# Antibody Fv redesign against a phage gp6-like head-tail connector protein

The target is a phage gp6-like head-tail connector protein.

Target sequence: MWYPAKVTTAATAEPVTLDDVKRRLRVDFADEDVDIELMIASARDHAEKYCNVLFAEQTVELKCDCWGDLARLPVAPVSSVTSIAYVDTDGATQTLAADAYEQRLEGLEPAIVLAYGKQWPAIRSGSRITVTAVAGYEEAPPAVKHALLLFIADAYGTRENSKVDDWTALDALLCNFRRG

Starting antibody Fv, heavy chain (HC) and light chain (LC), each numbered sequentially: VH: QVQLTESGPGLVAPSQSLSITCTVSGFSLTDYDLHWVRQPPGKGLEWLVVIGEDGKTFYNSALKSRLSISKDNSKSQVFLKMNSLQTDDTAMYYCARLRGRHYWGQGTTLTVSS VL: DIELTQSPATLSVTPGDSVSLSCRASQSVYFFLHWYQQKSHESPRLLIKYIKYLMSGIPSRFSGSGSGTDFTLSINSVETEDFGMYFCQQSADGTYTFGGGTKLEIK

Predicted structure:
Amino acid sequence: MWYPAKVTTAATAEPVTLDDVKRRLRVDFADEDVDIELMIASARDHAEKYCNVLFAEQTVELKCDCWGDLARLPVAPVSSVTSIAYVDTDGATQTLAADAYEQRLEGLEPAIVLAYGKQWPAIRSGSRITVTAVAGYEEAPPAVKHALLLFIADAYGTRENSKVDDWTALDALLCNFRRG
Amino acid sequence: QVQLTESGPGLVAPSQSLSITCTVSGFSLTDYDLHWVRQPPGKGLEWLVVIGEDGKTFYNSALKSRLSISKDNSKSQVFLKMNSLQTDDTAMYYCARLRGRHYWGQGTTLTVSS
Amino acid sequence: DIELTQSPATLSVTPGDSVSLSCRASQSVYFFLHWYQQKSHESPRLLIKYIKYLMSGIPSRFSGSGSGTDFTLSINSVETEDFGMYFCQQSADGTYTFGGGTKLEIK
């Protein structure tokens, strides 16, 4: 069982920049920069929840109950697993040797599997395994960036009832990036 | 400093018309939409209408036949008119800027009573 | 038009309690859901924009969550200054609908 992920190093960049958004909206003044930044974060969060993926690269701590949970990591995509820590039967925190496991990180189904000829060490009953990883797209796919810009354009110009059709088109643009 | 101030007649007889004015300062009506919202005594907020920076208007569909909104950008004023007033139009009437930071006026009370 | 339904209509609590206020939309409003507080004889005050982002000066005991059609305002450890009305408001379709409100009253 996986516990909620903890962000240890926050993303330094959004999938779309303030300048990109301002060019799309044809805004040349700074008065609403803070609100536009909230819209960018809100659009990204919506897309991340819809797709069950991270569109901004960050470092996370992931905790689970047993070695078998590693067969499917709770976040995607994952570009690297930095470390795996566990509590041994004596109560000491240990770092799993990198040659004990293989990282299967391609696509949206990242996994950590046991290396050939190795065994998972015993862990203290009731303790948690901690995986530290770099997760999220380094650069979001172009279709996702386009979808975010559409959301932001609608949020900025929110005076027309026809926007419901644009939301449906947005969800359709995102559906190919969903993690099941 | 952004400020919005409503002014209106206070007391109006049934079947007559309301005219209320919102005067704004600290921003330009050519840059921002302006909204009217009302609140009957002891009840919730009801959005009425918006006039955009470009002059386009959008109305609460249930009230559209009785409402009109206009503005004078040079005077920094927005005008709300409501026809055929009834006693259930008694409310506090607010103007508000709801894009970016949200700013509300203090409101002006309208009582519709015979 | 989009309707917003708030529940409960009234919530009576003792200071220090934690509470949750519900807002449900008749159709998806995506992230265009905001929360207001209104104290007696005052204009509405924006607490939270875009589901979960606290406005400047709003205490961290307030939080927002939800998505699509179902939204929650949470207050962790209610204080006496929190007494008043709470409204959700949507901006997804240009008609700017408010919920009917939840009255938070101190026992």

Structures and binding outcomes alike were computed, by modelling each interface and scoring it; nothing here was measured.

## LC CDR1 and CDR2 against the target's helices

Trial 1 combined two LC substitutions, F31R and Y53F. In their presence, predicted binding to the target appeared greatly diminished, so the parent sequence stayed as it was. LC Phe31, in CDR1, had packed against target Ser42, Ala43, His46 and Phe151, while LC Tyr53, in CDR2, had rested on target Leu38. The variant gave no reliable placement for either new side chain. Arg31 probably suited this largely nonpolar patch poorly, since it replaced an aromatic ring with a charged chain. The pairing leaves the share of Y53F unknown.

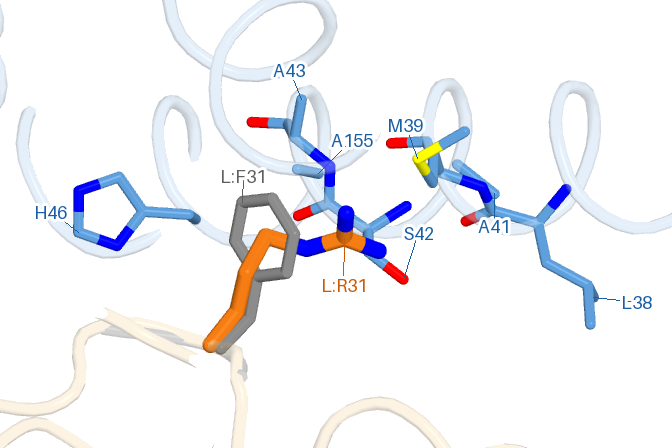
LC F31R laid onto the earlier design's pose, with the old side chain gray, the new one orange and target residues including Ser42, Ala43 and His46 blue. Throughout, dashed lines are the polar contacts of just the one model drawn; a bond that most other predictions lack is treated as absent in the text.

Trial 2 paired LC F31L with LC K49N. The predicted verdict was strongly unfavorable, and neither substitution was kept. LC Phe31 held the same packing as before, and LC Lys49, a framework residue, formed a salt bridge with target Asp35. Asn carries no charge, so it could not have replaced that salt bridge, which may have contributed to the loss. The model offered no dependable contacts for Leu31 or Asn49, and the two effects could not be separated.

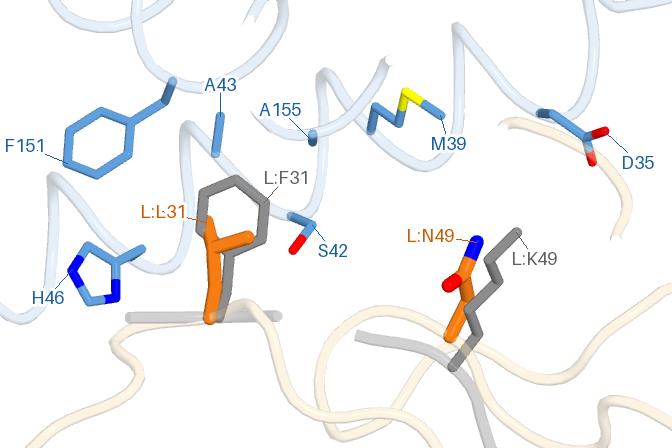
LC F31L and K49N, drawn with target Asp35, Ser42, Ala43, His46 and Phe151.

Trial 3 joined HC F58L to LC F32Y. For this variant, the interface with the target was predicted to bind far worse, and the parent sequence was retained. HC Phe58, in CDR2, had packed on target Arg159 and Glu160; LC Phe32, in CDR1, had sat against target Ala155 and Trp167. Tyr kept the ring at LC 32 but added a polar hydroxyl, possibly a poor match for that nonpolar contact. Neither replacement could be placed with confidence, so the contacts do not show which one mattered more.

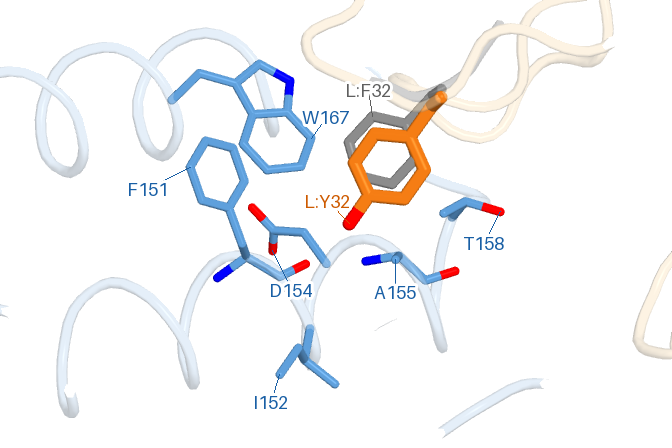
LC F32Y laid onto the earlier design's pose, with target Ala155, Trp167 and neighboring residues.

Trial 4 tested LC Y53A alone. Predicted recognition of the target was much poorer than with the parent sequence, which was therefore kept. Tyr53 had packed on target Leu38, a helix residue. Ala offered far less surface to cover that leucine, a plausible reason for the loss, although the variant's own contacts were too uncertain to confirm it.

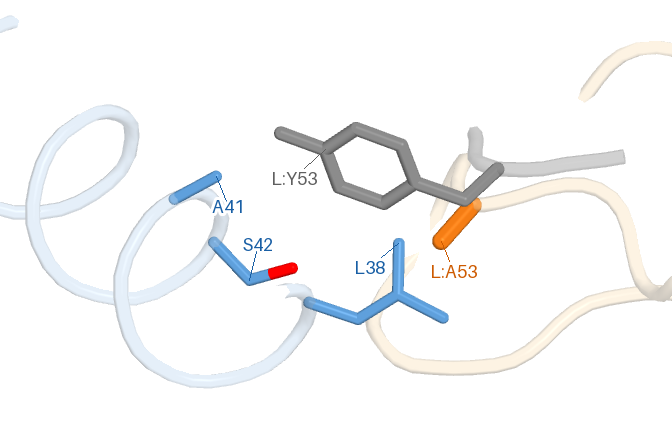
LC Y53A beside target Leu38, Ala41 and Ser42.

## HC CDR1 and CDR2, and the LC CDR3 loop

Trial 5 introduced HC D31R and HC G52Y. Binding was evaluated for the pair, which was predicted to help, and both substitutions entered the parent sequence. Asp31, in CDR1, and Gly52, in CDR2, had made no lasting contact with the target. In the new model, Arg31 packed on target Phe29 and Tyr52 packed on target Arg159, both in loops. The larger side chains likely helped by covering target surface that had been left open, but the gain belongs to the pair.

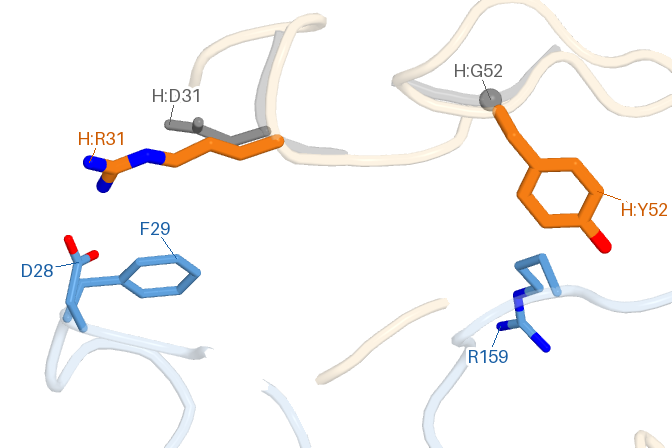
HC G52Y and D31R, with target Asp28, Phe29 and Arg159.

Trial 6 placed a single acidic residue in LC CDR3, A92E. The binder bearing it was predicted to stick to the target far worse than the parent sequence, and Ala92 was restored. That alanine had only grazed target Lys163 and Trp167. A negative charge near Lys163 might have looked attractive, yet the prediction went the other way. With no trustworthy position for Glu92, the contacts left this result unexplained.

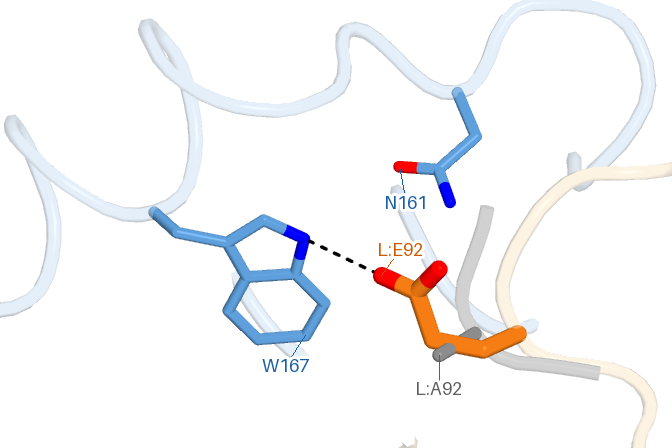
LC A92E, with target Asn161 and Trp167.

## LC CDR1 and CDR2 in the updated parent

Trial 7 examined LC F31L without any companion. In its presence, predicted binding appeared severely diminished, and Phe31 remained. The phenylalanine was still packing on target Ser42, Ala43, His46 and Phe151. Leu is also nonpolar but lacks the aromatic ring, so the ring itself may matter here; Arg31 had lacked one too. The modelled contacts of Leu31 were not clear enough to test that idea.

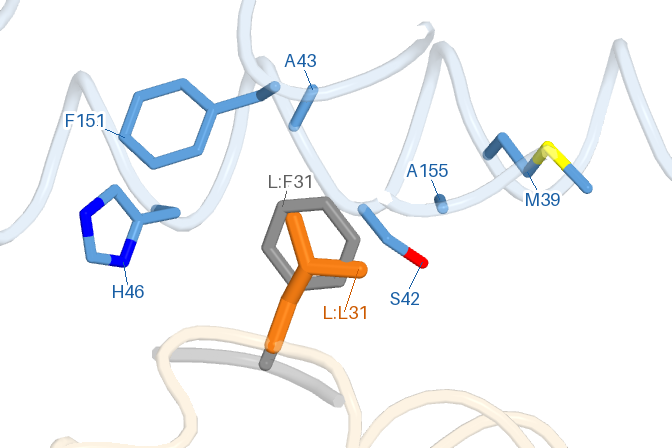
LC F31L, with target Ser42, Ala43, His46 and Phe151.

Trial 8 brought together HC R31F and LC Y50A. The computed verdict was heavily unfavorable, and both changes were dropped. HC Arg31 had packed on target Phe29. LC Tyr50, in CDR2, had hydrogen-bonded to target Asp35 and packed on target Leu38, Met39 and Ser42. Ala could supply neither the hydroxyl nor the ring of Tyr50, which plausibly cost affinity in the prediction. Because HC position 31 changed as well, and neither new residue was placed reliably, the blame cannot be divided.

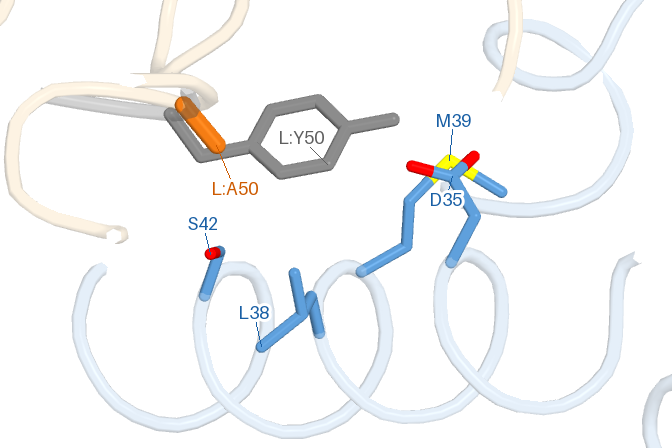
LC Y50A laid onto the earlier design's pose, with target Asp35, Leu38, Met39 and Ser42.

## LC CDR3 and the charged residues of CDR2

Trial 9 consisted of LC D93S, in CDR3. For this variant, the interface was predicted to bind better, and Ser93 joined the parent sequence. Asp93 had made only slight contact with target Lys163, and Ser93 made similarly slight contact with target Ser162. Packing between LC Phe31 and target Phe151 disappeared in the same model. These small shifts do not account for the improvement.

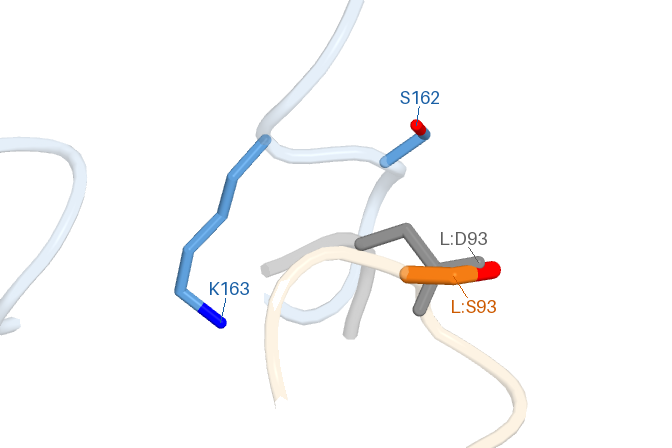
LC D93S, with target Ser162 and Lys163.

Trial 10 combined HC K56G with LC A92E. Predicted recognition of the target was far poorer than with the parent sequence, which went forward unchanged. HC Lys56, in CDR2, had formed a salt bridge with target Glu160, and Gly56 made no lasting contact. LC Ala92 had shared a backbone-to-backbone hydrogen bond with target Lys163. Glu92 instead hydrogen-bonded to target Trp167 and lay near target Asp154, where two negative charges would be expected to repel. LC Phe31 regained its contact with target Phe151, without rescuing the prediction.

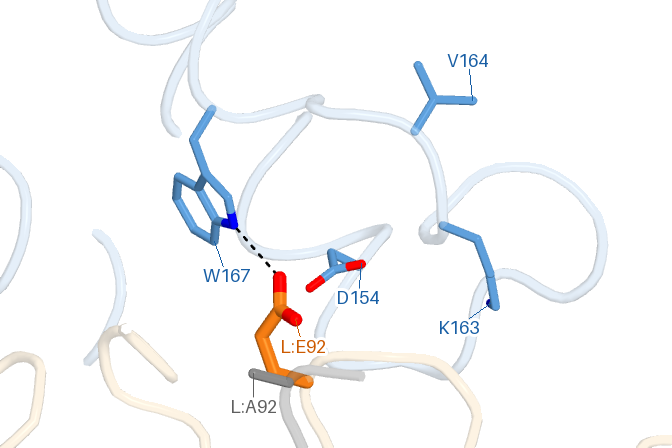
LC A92E, with target Asp154, Lys163, Val164 and Trp167.

Trial 11 changed one CDR2 residue on each chain, HC E53S and LC K52S. Binding was evaluated for the pair, which was predicted to hurt it, and neither was adopted. HC position 53 made no steady target contact before or after. LC Lys52 had formed a salt bridge with target Asp45, and Ser52 left that acid unpaired. The lost charge pairing is the likelier reason, though the substitutions were not tested separately.

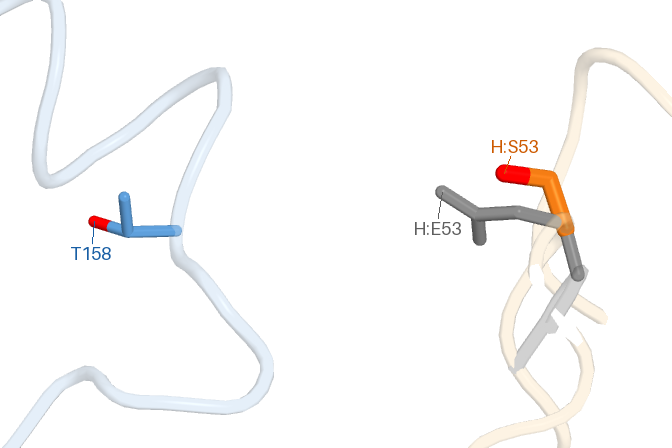
HC E53S, with target Thr158.

Trial 12 returned to LC A92E by itself. The binder bearing it was predicted to stick to the target far worse than the parent sequence, so Ala92 stayed. Its backbone hydrogen bond with target Lys163 was lost, and Glu92 again sat near target Asp154. Repulsion between the two acids is a reasonable inference. The contact between LC Phe31 and target Phe151 returned here too, but did not offset the damage.

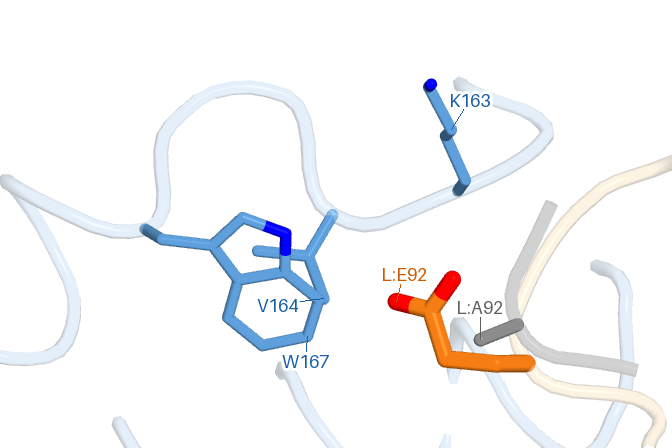
LC A92E, with target Lys163, Val164 and Trp167.

## HC CDR2 with LC CDR1 and CDR3

Trial 13 combined HC Y52T with LC F32L. In their presence, predicted binding appeared enhanced, and both were carried forward. HC Tyr52 had by then only brushed target Thr158, whereas Thr52 packed on it. LC Leu32 kept the contacts with target Ala155 and Trp167 but gave up those with Met39 and Lys163. Elsewhere, HC Asp33 gained a hydrogen bond to target Thr158, HC Phe58 packed on Thr158, and HC Arg99 packed on target Tyr156. The smaller side chains may have allowed a closer fit on the HC side, but the pair cannot be split.

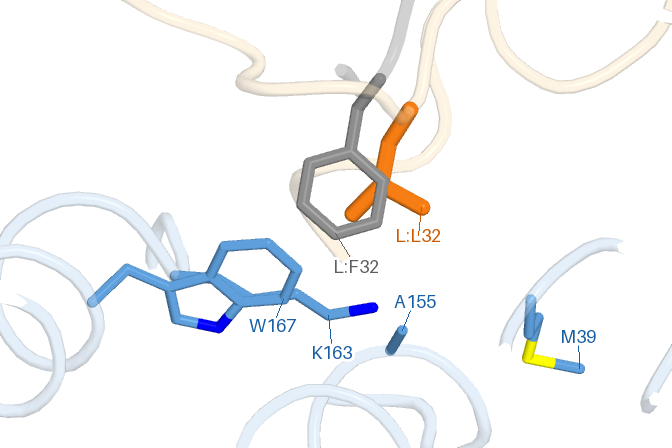
LC F32L, with target Met39, Ala155, Lys163 and Trp167.

Trial 14 joined LC Y53A to LC T95R. The predicted verdict was neutral, and the parent sequence was left alone. Ala53 still touched target Leu38 but lost Ala41. Arg95, in CDR3, packed on target Glu160 and formed a salt bridge with it, where Thr95 had made only faint contact. That new charge pairing may have compensated for the smaller residue at 53.

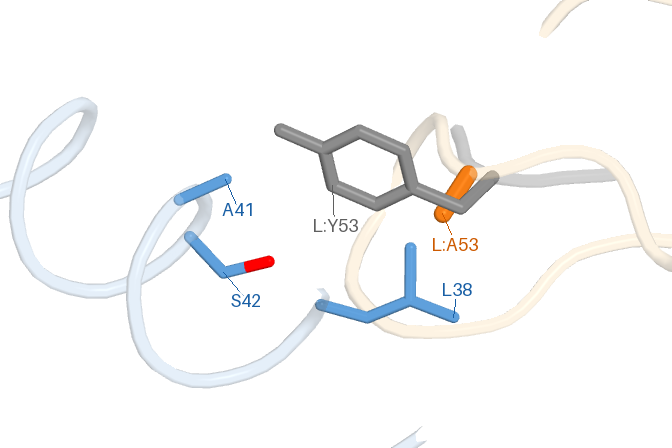
LC Y53A, with target Leu38, Ala41 and Ser42.

## The final design

The overall best was the parent sequence established in trial 13. It carried HC D31R and G52T with LC F32L and D93S, and was predicted to bind far better than the start, with moderate confidence in its modelled interface.

Final antibody Fv, HC and LC: VH: QVQLTESGPGLVAPSQSLSITCTVSGFSLTRYDLHWVRQPPGKGLEWLVVITEDGKTFYNSALKSRLSISKDNSKSQVFLKMNSLQTDDTAMYYCARLRGRHYWGQGTTLTVSS VL: DIELTQSPATLSVTPGDSVSLSCRASQSVYFLLHWYQQKSHESPRLLIKYIKYLMSGIPSRFSGSGSGTDFTLSINSVETEDFGMYFCQQSASGTYTFGGGTKLEIK

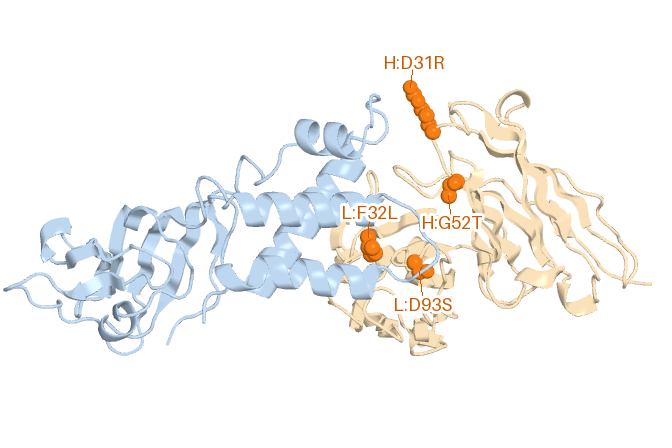
The whole final complex, with the target pale blue, the binder pale orange and the side chains that differ from the start shown as orange spheres.

## What this target wants from a binder

The predictions favor an aromatic residue at LC 31, facing the helix residues Ser42 and Ala43: Leu failed there alone, and Arg failed in a pair. LC 32 favors a nonpolar side chain against Ala155 and Trp167, with Leu accepted in a winning pair and Tyr present in a losing one. Tyr at LC 50 and 53 suits the Asp35, Leu38 and Ala41 region, although Ala53 was tolerated alongside Arg95.

Positive charge suits the target's acids. LC Lys49 and Lys52 paired with Asp35 and Asp45, and HC Arg99 paired with Glu32, though none of these was tested alone. HC Arg31 reached Asp28 and Phe29 in the final model. HC 52 favors a side chain that can contact the Thr158 loop, and HC Phe58 is best kept there, with the doubt that its only replacement came in a pair.

In LC CDR3, the predictions favor a small residue at 92, where the backbone meets Lys163, and Ser over Asp at 93. The clearest thing to avoid is Glu at LC 92, which was predicted to be far worse every time it appeared.